# A minibinder against bacterial Transport and Golgi organisation 2

The target was bacterial Transport and Golgi organisation 2, possibly a single domain of it: MCSVILLRQPDATWPLRLAANRDEMAGRPSQPPGRHWPDRPNVVAGLDELAGGSWLGLNDEGLVAVVLNREGTLGPETGKRSRGELVLDALDHADAADAARALAALDTRAYRPFNLLVADNTNAYLVRHRGDSPRHRPEVTEVPPGTHMLTARDLDDPRDPRIALYHPLFDHNTPPDGETPEWGQWPTLLGSRIWEGEKGERGAMDFRLPMGFGTVSSALIALPHRDRPDLTPSWLFAPGRPFETPFAPVDLG

The starting binder had 93 residues: MAESVIFEFEGVEYEIIVEYDEDENELTIYEFDGDGAYPVDMTGDIEAELDEDDAKIHITYEDEDGEEEDIVNFPDLDDAEEVFEIIEDALDR

The predicted pose of the binder on its target:
């Protein structure tokens, strides 16, 4: 996963909204969000067929997990596990606080650097492996209310040209709150091909480089307030570039 | 320019792509396949050093946060040497 937008509004009808674009090589084999793991019947997630894990998932308890690669180190290393397994490990928990507590005990030497976001309708946590921890444990911080962006760096880092350009745009266009999870301008922003700054086209929300690296799918997830048991989570998925690919509901049942 | 090196590690094919934009003096390195990775971008006074003992390339450059270092790991020295030569050729232009 290459970009995530998180909105936390604890008193809203939809206290958690998450949008995400996956950037990848266009030919990398994957399956859309579904129940792909028989030993985890409560999990809905995308399947990375090459690595066997996921980049984004939701469980039946209302927990969302998403993993992003961090910058700074390339190439294979002996003894490293796939970061995609961390999404599944997080989704073995009932809520964000329990998932974050368990993940705080990870041995970071087993993984290449990552950002792992876990969120429910009450709390959100960022679990970071920056590669510089002398204790070999991730750093865990709570994500406060408001609009946040996450990529290959720290939360809301304005040195990322995508965050610098788009964080204010998402923040000024928060989705309307209501009985259905309307998204306002967020789907249009997810498909924006406008970029500024030193990374060129990779500074856009939706890009494709000539060699095939670029945005391959998009997601919109809304979790309802705990006082609204009549409402269910919503997951909209675009199985391609959100600029040209419509979002459709994911079957959560 | 863009050049690639393909190698295998533990049954998985990896591709390292080195791009250099002479007009912007920007070196970009991509890793495809495997677990995936975020591309690395470098500019300014870029220096590459081959670690022959560990089959790694250490690339240093200076930005507003001070001196930064990025590392590219390889399963063997021959792959590291091939990518290192590509980087050195790009930077000498």
């Amino acid at each position: 996963m290459c970009s995530v937008i998180l909105l936390r509004q604890p008193d809203a009808t939809w206290p958690l909204r998450l949008a995400a674009n996956r950037d990848e090589m266009a030919g990398r084999p994957s399956q859309p969000p579904g129940r792909h793991w028989p030993d985890r019947p409560n999990v809905v997630a995308g399947l990375d067929e090459l690595a066997g894990g996921s980049w984004l998932g939701l469980n039946d308890e209302g927990l969302v997990a998403v993993v992003l690669n961090r910058e700074g180190t390339l190439g294979p290393e002996t003894g490293k596990r796939s970061r995609g397994e961390l999404v599944l490990d997080a989704l073995d928990h009932a809520d964000a606080a329990d998932a974050a507590r368990a993940l705080a005990a990870l041995d970071t030497r087993a993984y290449r650097p990552f950002n792992l976001l876990v969120a429910d309708n009450t709390n959100a946590y960022l679990v970071r492996h920056r590669g510089d921890s002398p204790r070999h444990r991730p750093e865990v911080t709570e994500v406060p209310p408001g609009t946040h962006m996450l990529t290959a760096r720290d939360l809301d880092d304005p040195r990322d040209p995508r965050i610098a350009l788009y964080h204010p745009l998402f923040d000024h266009n928060t989705p309307p709150d209501g009985e259905t999870p309307e998204w306002g301008q967020w789907p249009t922003l997810l498909g924006s091909r406008i970029w500024e700054g030193e990374k060129g086209e990779r500074g856009a929300m939706d890009f494709r480089l000539p060699m095939g690296f670029g945005t391959v799918s998009s997601a919109l997830i809304a979790l309802p307030h705990r006082d609204r048991p009549d409402l269910t989570p919503s997951w909209l998925f675009a199985p391609g570039r959100p600029f040209e690919t419509p979002f459709a509901p994911v079957d959560l049942g | 320019m863009a050049e690639s090196v393909i190698f295998e590690f533990e049954g998985v094919e990896y591709e390292i792509i080195v791009e250099y934009d002479e007009d912007e003096n920007e070196l970009t390195i991509y890793e495809f396949d495997g677990d995936g990775a975020y591309p690395v971008d470098m500019t300014g006074d870029i220096e590459a050093e081959l670690d022959e003992d560990d089959a790694k390339i250490h690339i240093t450059y200076e930005d507003e946060d001070g001196e930064e270092e990025d590392i590219v790991n390889f399963p063997d020295l021959d792959d590291a040497e091939e990518v290192f030569e590509i980087i050195e050729d790009a930077l000498d232009r």

The site included a target loop running through Gly72, Leu74, Gly75 and Pro76, a hydrophobic patch of Met25, Met211 and Phe213, and several arginines. All structures and binding changes here were computed, and none was checked by experiment. Each trial mutated the best binder so far, called the parent.

## The central loop and its flanking strands

Trial 1 combined E31V, in the binder's third strand, with D35F, in the central loop that follows, and scored below the parent. Valine touched target Leu74 but gave up a salt bridge to target Arg112 and a hydrogen bond to the Gly75 backbone. Phenylalanine traded a salt bridge with target Arg83 for packing around Trp55, and the pose shifted. The new packing apparently could not repay the polar losses.

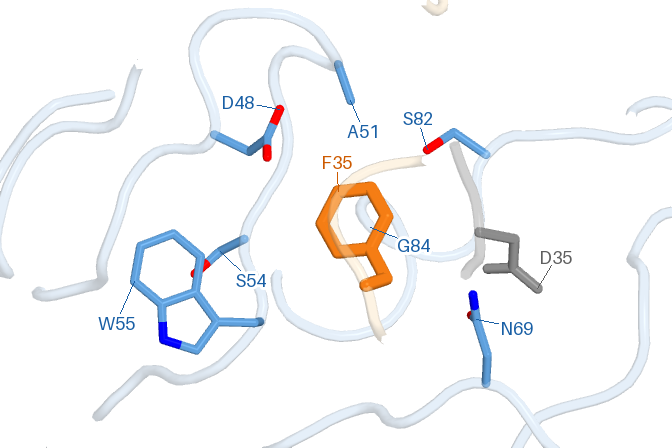
D35F near target Ala51, Trp55 and Asn69, with the old binder laid onto the new pose, the old side chain gray, the new one orange and target residues blue. In every panel, a dashed line is a polar contact in that particular model; only those that persist from model to model count as bonds in the text.

In trial 2, F7H with D41S was strongly disfavored by the calculation. On the first strand, histidine lost the phenylalanine's packing against target Pro76. On the fourth, serine replaced salt bridges to target Lys199 and Arg202 with a hydrogen bond to Arg202. Either loss could have been responsible.

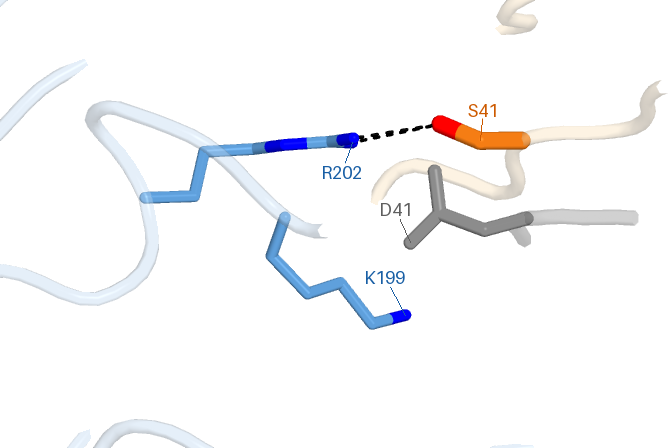
D41S with target Lys199 and Arg202.

Y38G, in trial 3, gave a much poorer predicted binder. This central-loop tyrosine had rested on target Glu71 and Ala152, whereas glycine only grazed the surface. Removing the ring probably left a gap and loosened the loop.

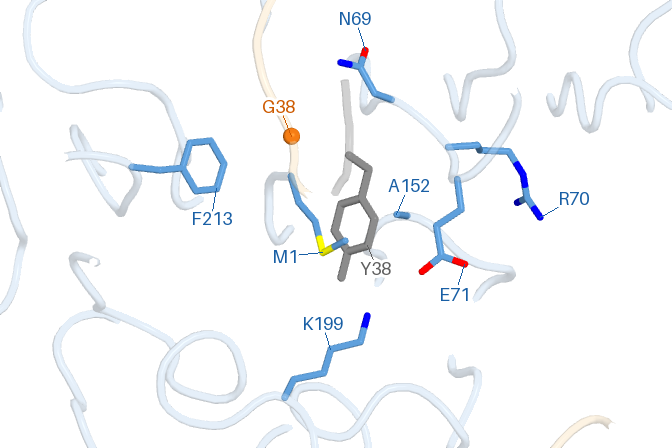
Y38G among target Arg70, Glu71, Ala152 and Phe213.

Trial 4 paired F32G with N73R and scored far below the parent. Binder Phe32, in the third strand, had covered the hydrophobic patch, while Asn73, in the seventh, had hydrogen-bonded to the backbone of target Leu74. The mutant could not be placed reliably, so what the new residues did remained unknown.

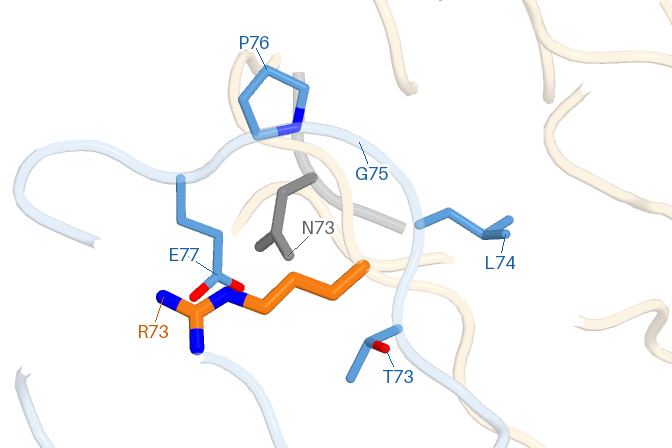
N73R beside the target loop from Thr73 to Glu77.

## Binder position 37

The calculation disfavored A37L in trial 5. The central-loop alanine had lightly brushed target Asn69, Leu74, Arg83 and Arg112. Leucine reached target Phe213, but binder Phe32 lost its own contact with that ring, suggesting that the two competed for space.

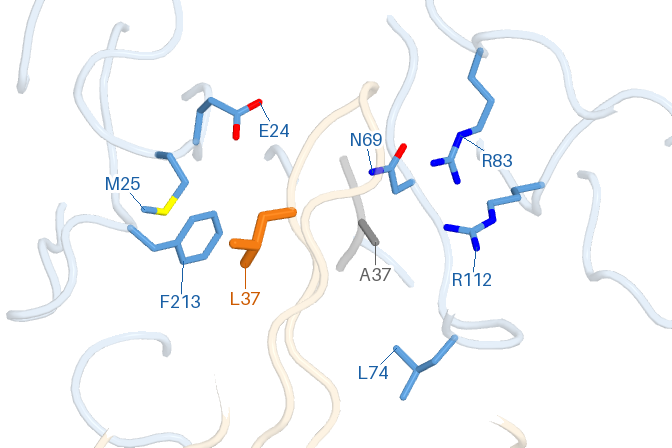
A37L with target Met25, Leu74 and Phe213.

A37R, in trial 6, was predicted to be highly deleterious. No trustworthy pose emerged, but a long, positive side chain would plausibly fit badly so near target Arg83 and Arg112.

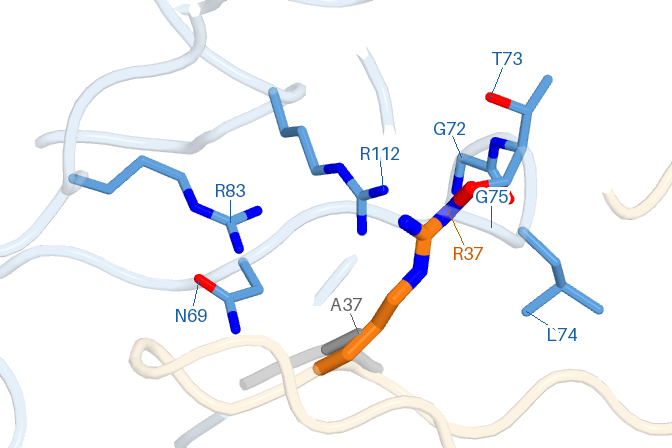
A37R with target Asn69, Arg83 and Arg112.

## The binder's first two strands and Asp41

Trial 7, F9L in the first strand, scored below the parent. Leucine met target Pro76, Glu77 and Thr78 just as phenylalanine had, so the contacts left the decline unexplained. A flat ring may simply lie better against proline.

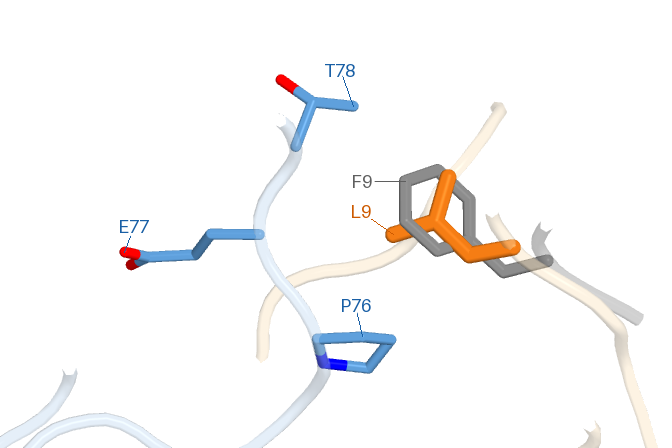
F9L against target Pro76, Glu77 and Thr78.

Y14F with D41S produced a poorer predicted binder in trial 8. The second-strand ring stayed on target Pro76 without its hydroxyl, while Ser41 again gave up the salt bridges to target Lys199 and Arg202. The lost charge was the likelier cause, although D41S was never tested alone.

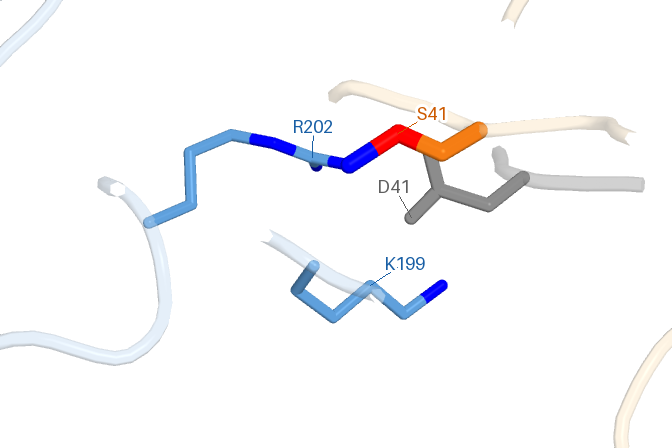
D41S beside target Lys199 and Arg202.

## The third strand, the central loop and their neighbors

Trial 9, D33S, was favored by the calculation. The central-loop aspartate had made little contact with target Arg28 and Leu50, whereas the serine's backbone hydrogen-bonded to Arg28. Since a backbone atom made that bond, the smaller, neutral side chain may have helped by letting the loop settle. This design became the parent.

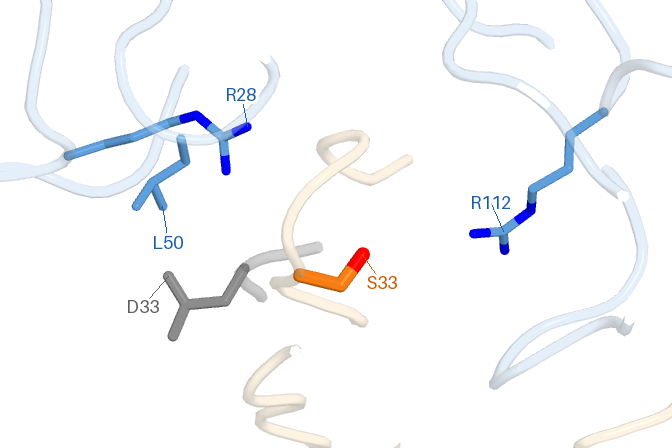
D33S with target Arg28, Leu50 and Arg112.

E31D, in trial 10, was predicted to be deleterious. Aspartate kept the links to target Gly75 and Arg112 and also touched Leu74, but binder Ser33 lost its bond to target Arg28. Holding the same partners with a shorter side chain may have pulled the neighboring loop out of position.

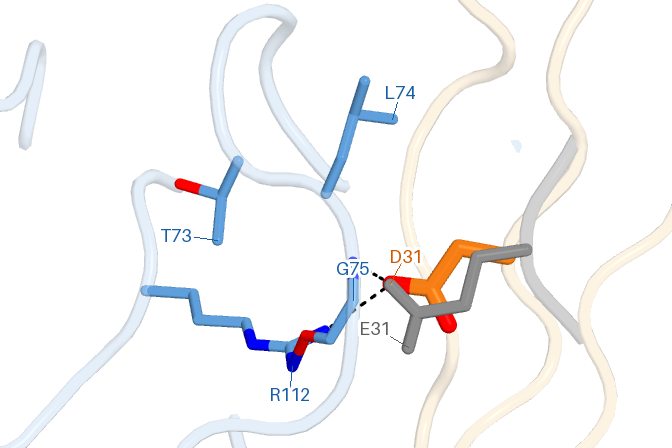
E31D with target Leu74, Gly75 and Arg112.

In trial 11, A37P with I71V gave a better predicted binder. Ala37's backbone hydrogen bond to target Asn69 gave way to proline packing on target Gly72 and Leu74, and binder Gly36 now bonded to Asn69, though Ser33 let go of Arg28. In the seventh strand, valine kept the isoleucine's contacts with target Thr73 and Leu74. A compact proline may have braced the loop, but neither mutation was isolated. Both were carried forward.

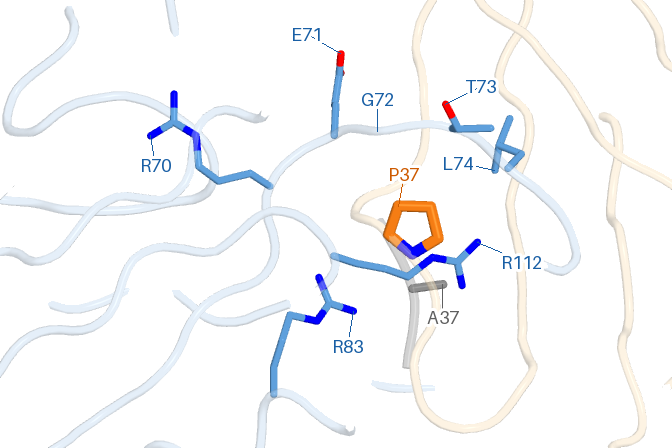
A37P with target Gly72, Leu74, Arg83 and Arg112.

Trial 12 introduced E31M and G36L and scored far below the new parent. Methionine could not supply Glu31's charge to target Arg112, and leucine added bulk where Gly36's backbone had bonded to target Asn69 and Arg83. With no dependable pose, these explanations remained tentative.

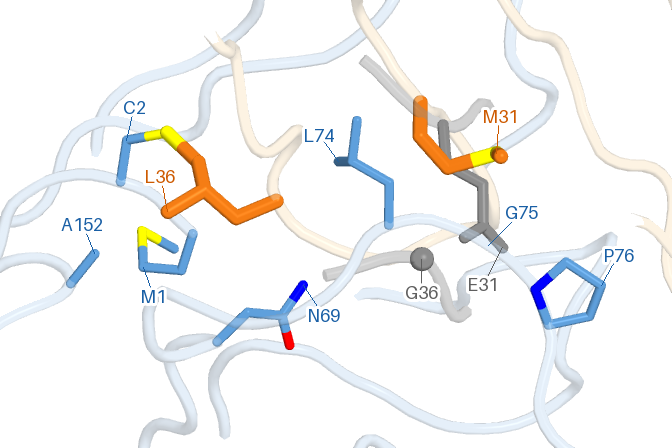
E31M and G36L with target Asn69, Leu74, Gly75 and Pro76.

The calculation strongly disfavored F9L with E31K in trial 13. Here too the binder's placement was uncertain. F9L, which removed a ring from target Pro76, had already scored poorly alone, and lysine presumably turned attraction to target Arg112 into repulsion.

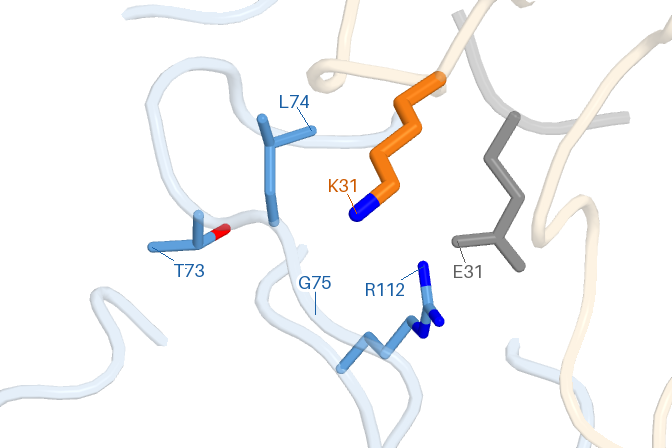
E31K with target Leu74, Gly75 and Arg112.

## Around target Met211, Glu198 and Gly75

Trial 14, I17L with the binder's E24D, was predicted to be very deleterious. In the second strand, leucine nearly lost the isoleucine's contact with target Met211, and in the following loop, the shorter aspartate no longer reached target Glu198. Binder Tyr38 also lost its backbone bond to target Arg70. These conservative mutations may have altered how the whole binder sat.

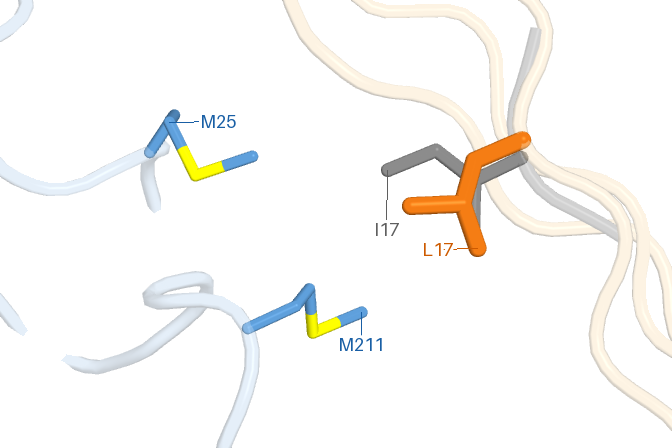
I17L with target Met25 and Met211.

D21N was predicted to be neutral in trial 15. This second-strand aspartate had no lasting contact with the target, and asparagine merely grazed target Glu198, so charge seemed unimportant here. The parent was kept.

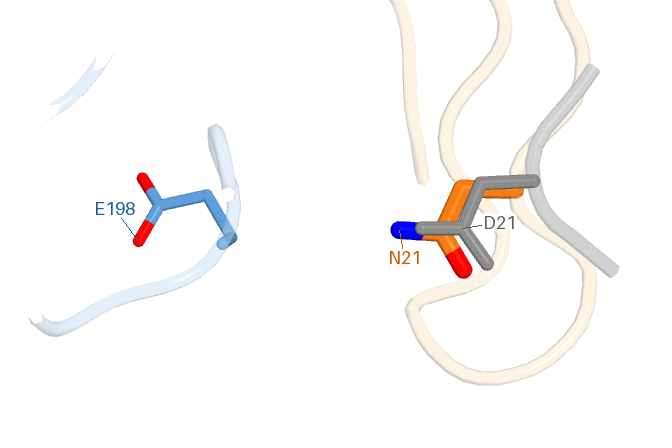
D21N near target Glu198.

Trial 16, E31Y with G34D, yielded a far poorer predicted binder. Tyrosine lay on target Leu74 and Gly75 but lost the Gly75 hydrogen bond and the Arg112 salt bridge. Asp34 kept the glycine's backbone bond to target Arg28, yet binder Asp35 and Gly36 lost backbone bonds to target Arg112, Asn69 and Arg83. Either mutation could have distorted the central loop.

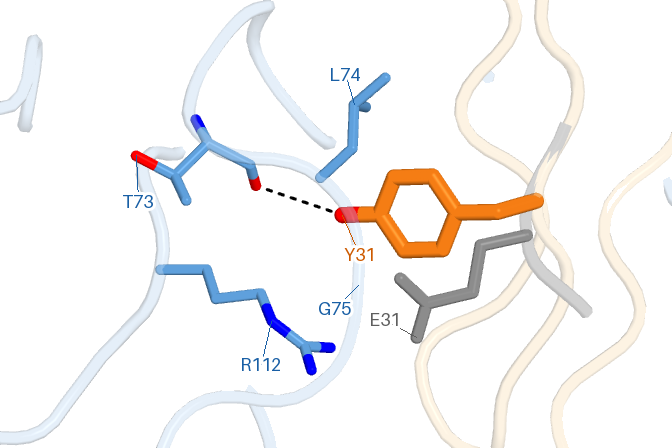
E31Y with target Leu74, Gly75 and Arg112.

In trial 17, E26I scored about level with the parent. The third-strand glutamate had hardly reached target Glu198 and Lys199, and isoleucine packed on Glu198. Hydrophobic contact with this charged edge apparently offered little, and the mutation was not retained.

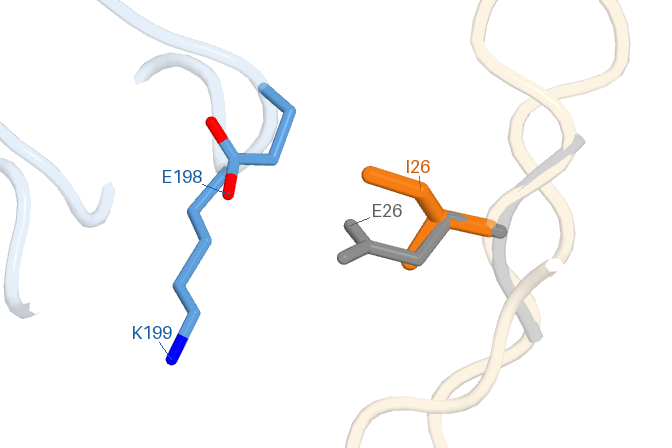
E26I with target Glu198 and Lys199.

## The interface as a whole

The best design came from trial 11 and carried D33S, A37P and I71V. It had a confidently modelled interface and was a far better predicted binder than the starting design.

Its sequence was: MAESVIFEFEGVEYEIIVEYDEDENELTIYEFSGDGPYPVDMTGDIEAELDEDDAKIHITYEDEDGEEEDVVNFPDLDDAEEVFEIIEDALDR

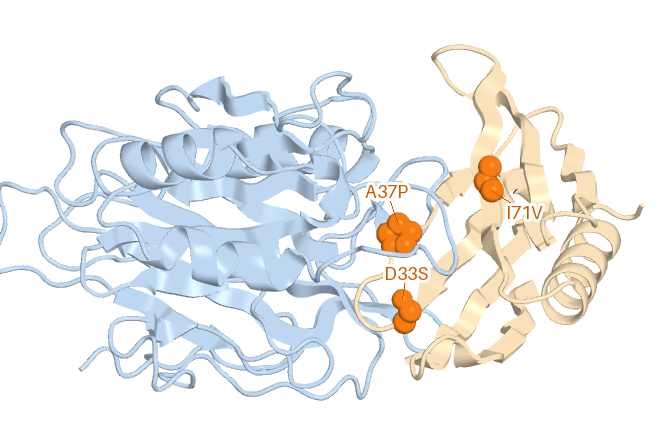
The final complex, with the target pale blue, the binder pale orange and side chains that differ from the start as orange spheres.

The predictions favored binder aromatics at Phe9, against target Pro76, and Tyr38, against target Glu71 and Ala152. They also favored glutamate at binder position 31, facing target Arg112, where even aspartate fell short. Evidence from paired mutations supported keeping Phe7 on target Pro76, Phe32 and Ile17 on the hydrophobic patch, Asp35 against target Arg83, and Asp41 against target Lys199 and Arg202. Binder Val71 and Asn73 held the target's Leu74 backbone through hydrogen bonds.

In the central loop, the calculation preferred compact residues: serine at 33 and, on evidence from pairs, glycine at 34 and 36 and proline at 37. Positions 21 and 26 tolerated the mutations tried. On these predictions, a designer should avoid stripping away aromatic rings, putting long side chains at 37, and removing or reversing the negative charges that face the target's arginines.